# Minibinder designs against NrdR

The target is the transcriptional repressor NrdR.

Target sequence: MKCPYCDHTDTRVSDSRESKDQTSIKRRRECQNCEKRFSTYEKVLKLDLEVRKSNGQIEEFNIQKIKRSLLKACEKRPITLEQIENVLDGVLKDLKKVKEDHIPTDAIGKFVLKNIKDLDEIAFLKYAIVHNNYSSMNDFMKEIDKIKDFKGITYRRKPQKKCD

Starting minibinder: GEPIVVNVTFTPSIYAYNEYYEELDDDVEFELTLKNIRRNDDGTASATFRFDADGRTVIIRPTFDPEEMTVNQLMRLAASVGREMIRRANQ

This is the structural model for those sequences.
């Protein structure tokens, strides 16, 4: 399993526990490169889903792209990892209800926004900006006007540590 | 060093930017902050962005028509200006 901090692939499992509903396994892992510890969930994923992007291209559904986008939107927000996992579980539940094999990218964004709407206004806005879910600039400006002591919206782009 | 300050008028491009912000992988690490946005008396809007990359800061103050520009277009154009100004400063 790749380390989420340094991308090293040699990570060792130190503990494993089955979830209460027996659908997942929680594992505690330690990176052999940076020595940081993290937890993972292992689930059976049976979603045979493809995503249709707005340019018409089809790609395989990748839950890690959604999780990465959520983590970026919640960066420096008072949001726990448990709350982020709950949002992700809600999105997966919504996706399991879709009976089509090709899901438009904007539908995925709508599920994410639905599941973070009442959690944090700044995280909601950050996600909506990146995924183009605002219908008008005027609506966006109205939402900013509602925020007391608006301190700005920051997006941070870090390169991935990969050859290429 | 002092930040680079850019005052600019944005218009929508007929060649729209990529819609998928996370698939921009020019490997440039940056921060883009929307500091404020307001409507002007003449019906246009103004914003202030701070763009930080490569140890440099660019302050970008666009004026634009809020009826003709999406939020995603505004953010992409601001980031594009920031990257170009740093590229020129590094030459």

All structures and binding outcomes described here are computed predictions, not measurements.

## Glu29Asp

Glu29Asp is predicted to be neutral, so the starting design remains the template. In this binder loop, glutamate rests against the target's Lys158 and Pro159. The shorter aspartate keeps the charge but reaches only Pro159, which suggests the Lys158 contact is dispensable.

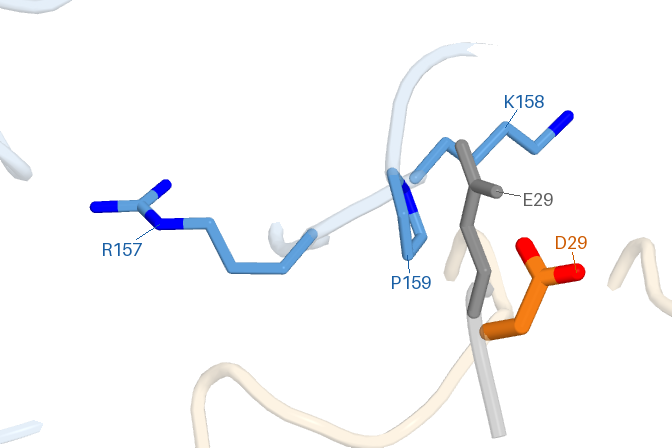
Glu29Asp near target Arg157, Lys158 and Pro159, with the old side chain gray, the new one orange and target residues blue. The close-ups each come from a single predicted structure, whose polar contacts are dashed; the text goes by what most predictions agree on, which may be fewer bonds.

## Phe30Leu

The model finds Phe30Leu about as likely to bind as the template, and it is not kept. Leucine, on the binder's second strand, gives up the ring's packing against target Tyr155 and Arg157. The main-chain hydrogen bond to Arg157 survives and may be what matters more.

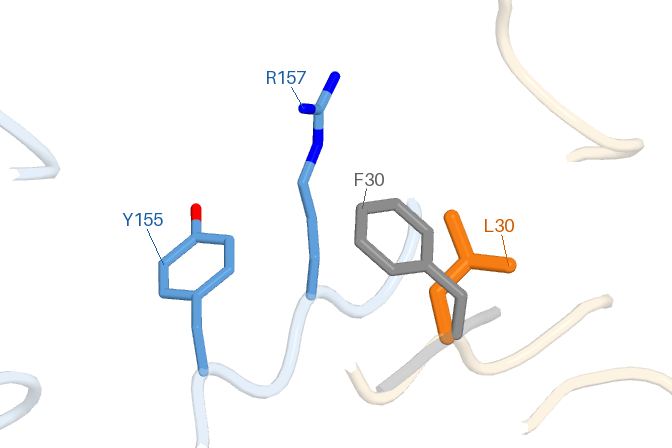
Phe30Leu with target Tyr155 and Arg157.

## Glu23Leu/Ile37Tyr

Glu23Leu/Ile37Tyr underperforms in silico and is dropped. Binder Glu23, in a loop, has no consistent target contact, while Ile37 on the second strand lies against target Met141. The model cannot place the variant reliably. A bulky tyrosine may fit poorly against the target helix, but neither change is tested alone.

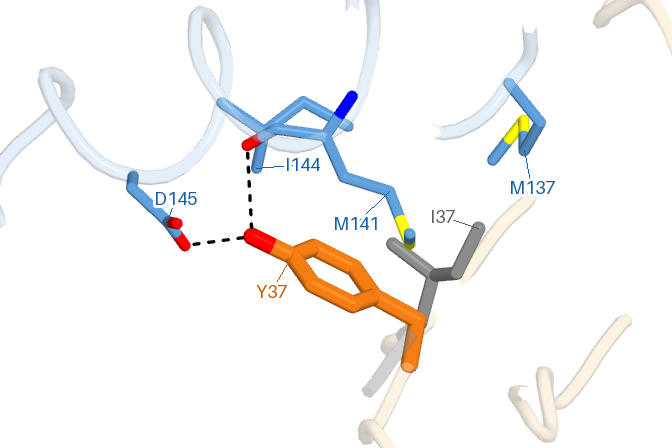
Ile37Tyr with target Met137, Met141, Ile144 and Asp145.

## Tyr20Glu/Val28Phe

Tyr20Glu/Val28Phe leaves predicted binding about the same, and the template stands. Both are binder loop positions. Residue 20 has no lasting target contact as tyrosine or glutamate, and residue 28 only grazes target Arg157 even with a large ring.

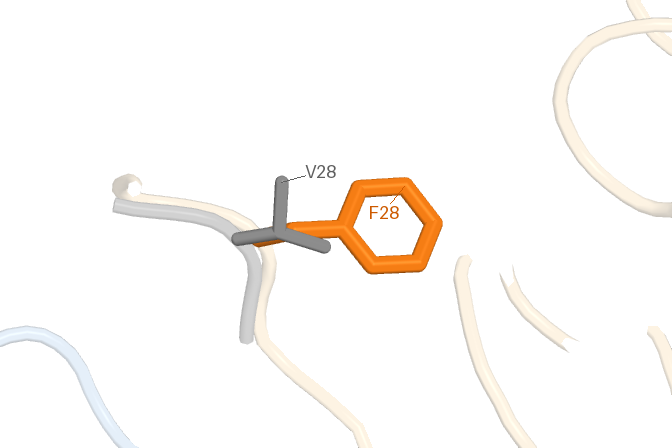
Val28Phe, with no target residue near enough to show.

## Asp27Glu/Arg39Gly

Asp27Glu/Arg39Gly is expected to bind much like the template and is set aside. The longer acid at binder loop position 27 brushes target Lys162 as well as Pro159. Glycine on the second strand removes Arg39's hydrogen bond to target Asn138, and binder Glu67 loses its own bond to that residue. New packing of binder Thr33 on target Gly152, and binder Ile37 on target Phe140, may compensate.

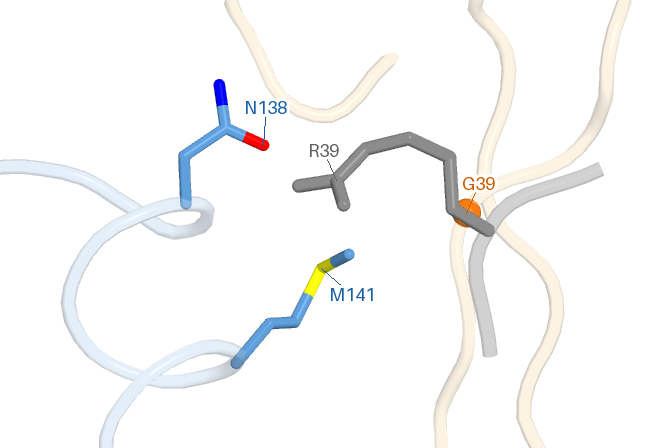
Arg39Gly with target Asn138 and Met141.

## Leu34Phe/Phe64Glu

Leu34Phe/Phe64Glu is far less likely to bind, by the model, and is discarded. In the template's second strand, Leu34 nestles against target Phe140 and bonds through its backbone to Ile153. Binder Phe64, on the fourth strand, covers target Met137. The variant has no dependable bound position. A ring at 34 could crowd the site, and glutamate at 64 would put charge against a hydrophobic side chain; either or both could be responsible.

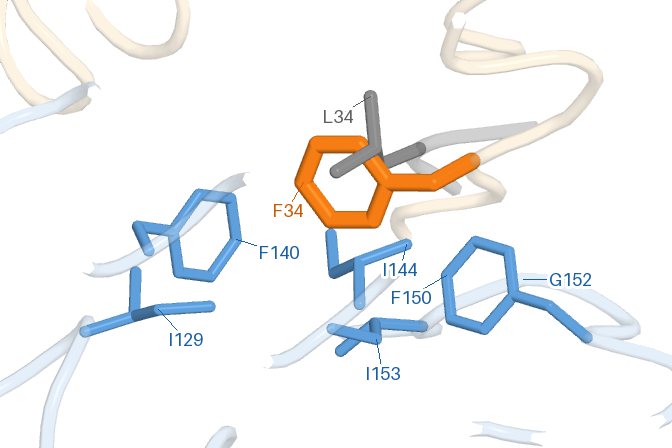
Leu34Phe, laid onto the earlier design's pose, with target residues including Phe140, Ile144 and Ile153.

## Phe30Trp/Met75Phe

Phe30Trp/Met75Phe is predicted to boost binding and becomes the template. Binder Trp30 keeps the backbone bond and packing with target Arg157 but leaves Tyr155. On the binder's helix, Phe75 retains methionine's contact with target Ile129 and adds Tyr155. An aromatic ring spanning the target's helix and strand is a plausible gain, though the two changes cannot be credited separately.

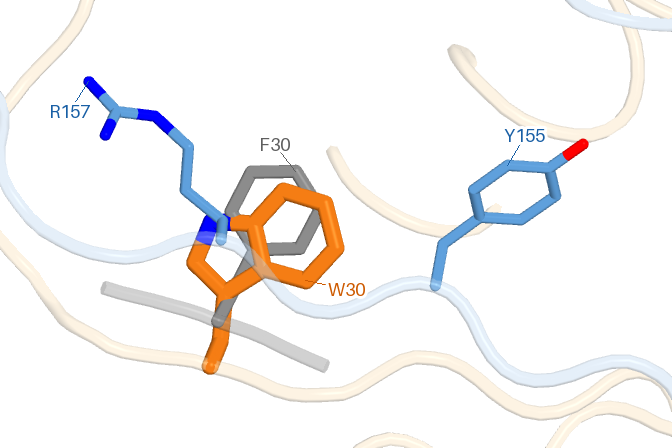
Phe30Trp with target Tyr155 and Arg157.

## Asn72Trp

Asn72Trp makes no clear difference in silico and is not adopted. Asparagine on the binder's helix only skims target Ile129, whereas tryptophan presses against Ile129 and Val130. The binder also shifts on the target, which may offset the added hydrophobic contact.

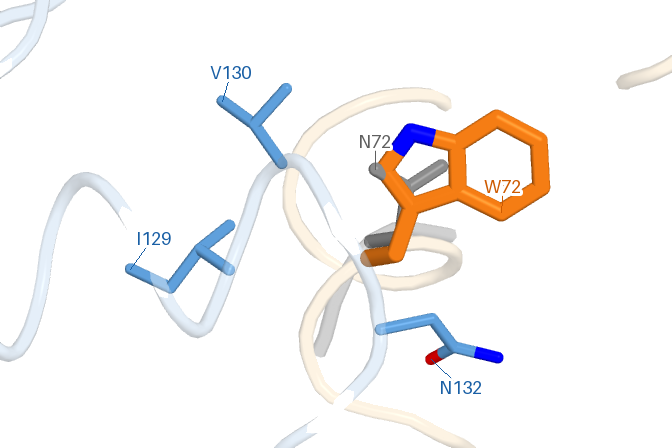
Asn72Trp with target Ile129, Val130 and Asn132.

## Glu31Asp/Asn72Gln

Glu31Asp/Asn72Gln is predicted to be neutral, leaving the template as it is. The acid at binder strand position 31 trades a salt bridge with target Lys76 for one with Arg156, still lying against Thr154. Binder Gln72 hydrogen-bonds to the backbone of target Ile129 and Val130 and meets Asn132. Neither these polar contacts nor tryptophan's packing brings an evident gain.

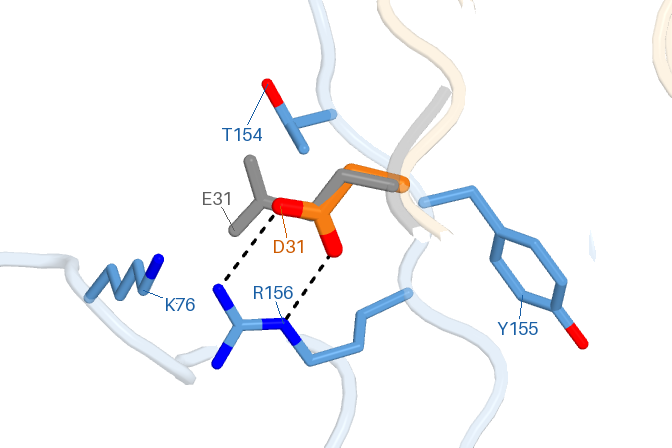
Glu31Asp with target Lys76, Thr154, Tyr155 and Arg156.

## Tyr21Phe/Val71Pro

Tyr21Phe/Val71Pro outperforms the template in silico and replaces it. Binder Tyr21 has no consistent contact in the outgoing template, but phenylalanine, lacking the hydroxyl, settles on target Val130 and Tyr155. Neighboring Glu22 also reaches Val130. Binder Pro71 keeps valine's contacts with target Met137 and Phe140 and exchanges Ile129 for Tyr134. Proline suits the start of a helix and may steady this one, although its share of the gain is unknown.

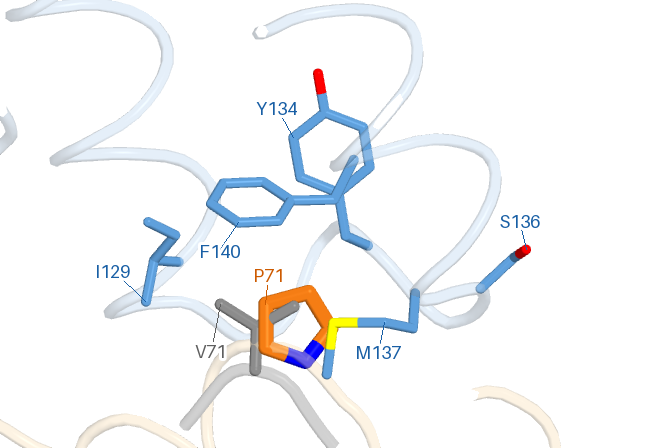
Val71Pro with target Ile129, Tyr134, Met137 and Phe140.

## Phe64Leu/Thr70Ser

Phe64Leu/Thr70Ser is expected to be neither a stronger nor a weaker binder, and is not retained. Binder Leu64 still covers target Met137, so a hydrophobic side chain seems sufficient without a ring. At binder loop position 70, threonine's packing on target Ser135 gives way to glancing contacts. Binder Phe21 and Glu22 also leave target Val130, and binder Ile37 leaves Ile144, at no apparent cost.

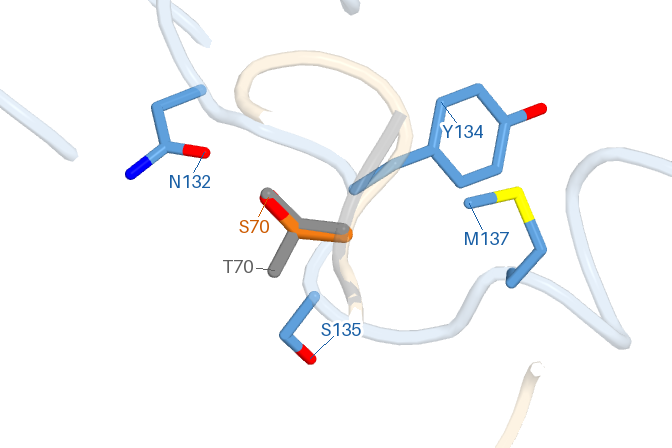
Thr70Ser with target Asn132, Tyr134, Ser135 and Met137.

## Phe21Met

With Phe21Met, the model's likelihood of binding holds level, and phenylalanine stays. Methionine makes no sustained contact with target Val130 or Tyr155, and binder Leu34 loses its packing on target Phe140 and Ile153. Meanwhile, binder Pro66 and Met69 gain backbone bonds to target Met137. These may balance the losses, but the ring at 21 does not appear essential.

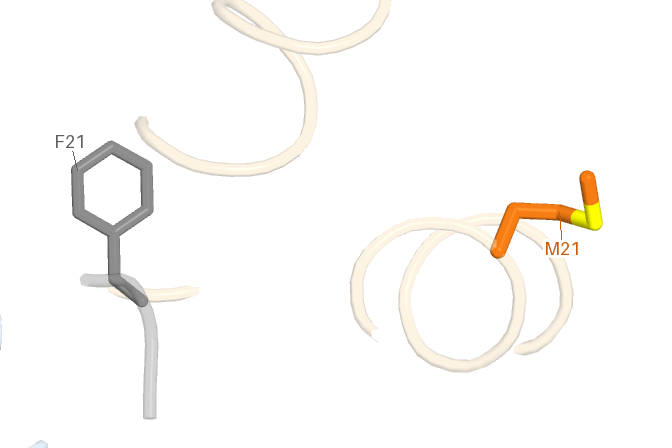
Phe21Met, with the old binder laid onto the new pose and no target residue near enough to show.

## Glu23Lys/Val28Thr

Glu23Lys/Val28Thr performs on a par with the template in silico and is not carried forward. Binder residue 23 finds no regular partner with either charge, and Thr28 only brushes target Arg157. Binder Glu31 gains a salt bridge to target Arg156, while binder Phe21 again leaves Val130 and Tyr155.

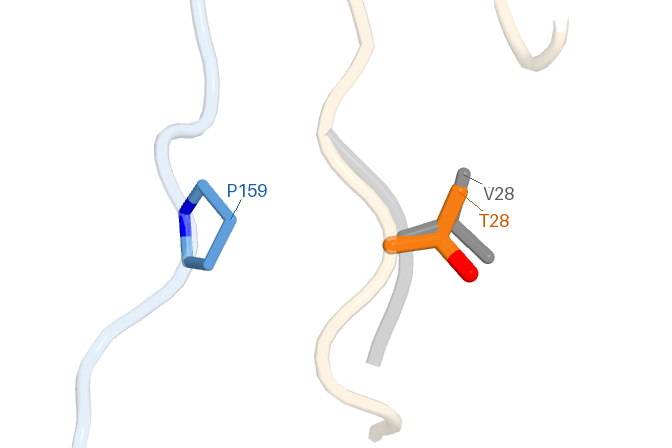
Val28Thr near target Pro159.

## Arg38Trp/Pro71Phe

Arg38Trp/Pro71Phe is predicted to diminish binding sharply and is dropped. Binder strand position 38 only grazes target Met141 with either side chain. Binder Phe71 leaves target Tyr134 and meets Ile129, Met137 and Phe140, as valine did. Binder Phe21 loses its contacts, but that is tolerated in other designs, so the contacts do not explain so large a fall. The ring may be too bulky at 71, though Trp38 could also contribute.

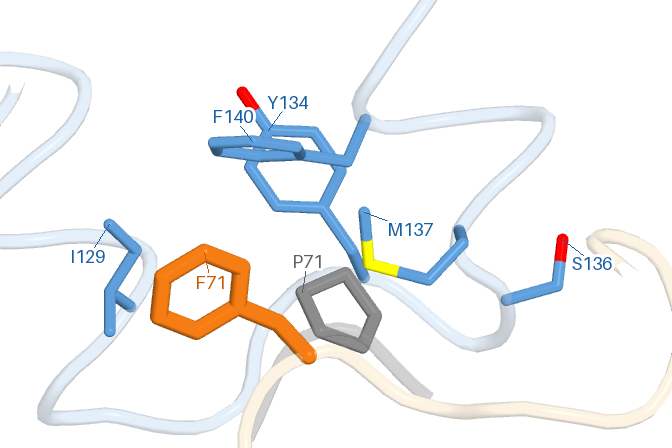
Pro71Phe with target Ile129, Tyr134, Met137 and Phe140.

## Lys35Met

Lys35Met is predicted to be beneficial and becomes the template. On the binder's second strand, both side chains make only marginal contact with target Phe150, so the effect may be indirect. Binder Arg39 now packs against target Met141, and binder Pro66 swaps its packing on target Met137 for backbone bonds to Met137 and Asn138. Binder Phe75 loses contact with target Phe140. Similar gains accompany Arg38Trp/Pro71Phe, so they are not a complete explanation.

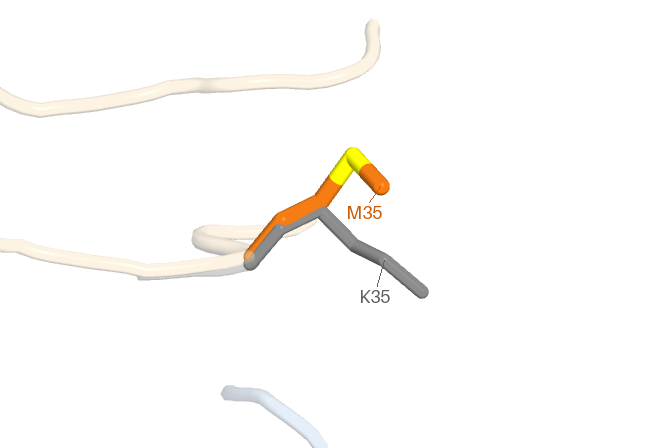
Lys35Met, with no target residue near enough to show.

## The resulting design

The best design carries Tyr21Phe/Phe30Trp/Lys35Met/Val71Pro/Met75Phe. It is expected to be a much stronger binder than the starting design, and its interface is modelled with confidence.

Final sequence: GEPIVVNVTFTPSIYAYNEYFEELDDDVEWELTLMNIRRNDDGTASATFRFDADGRTVIIRPTFDPEEMTPNQLFRLAASVGREMIRRANQ

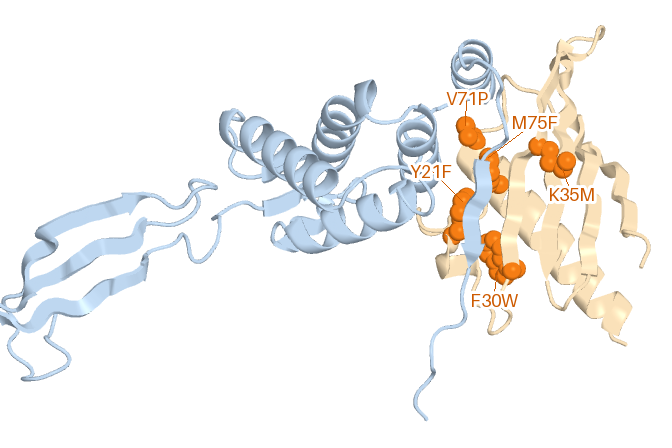
The final complex, with the target pale blue, the binder pale orange and side chains that differ from the start as orange spheres.

## What the predictions favor against NrdR

The predictions favor a binder strand whose residues 30, 32 and 34 pair through the backbone with target Arg157, Tyr155 and Ile153. Alongside it, an acid at binder position 31 can reach target Lys76 or Arg156.

They also favor hydrophobic cover for the target's helices. Binder Ile37 and Ala45 meet target Met141, while binder Met69, Leu74 and either phenylalanine or leucine at 64 surround target Met137. Binder loop residues 66 to 69 add hydrogen bonds to target Met137 and Asn138. A compact proline at 71, aromatics at 30 and 75, and methionine at 35 all come with predicted gains, but only Met35 is tested alone.

Binder positions 20, 21, 27 to 29 and 72 appear tolerant, and extra contact there does not reliably help. The changes to avoid are larger aromatics at 34, 37 or 71 and a charge at 64, with the caution that each is seen only alongside a second change.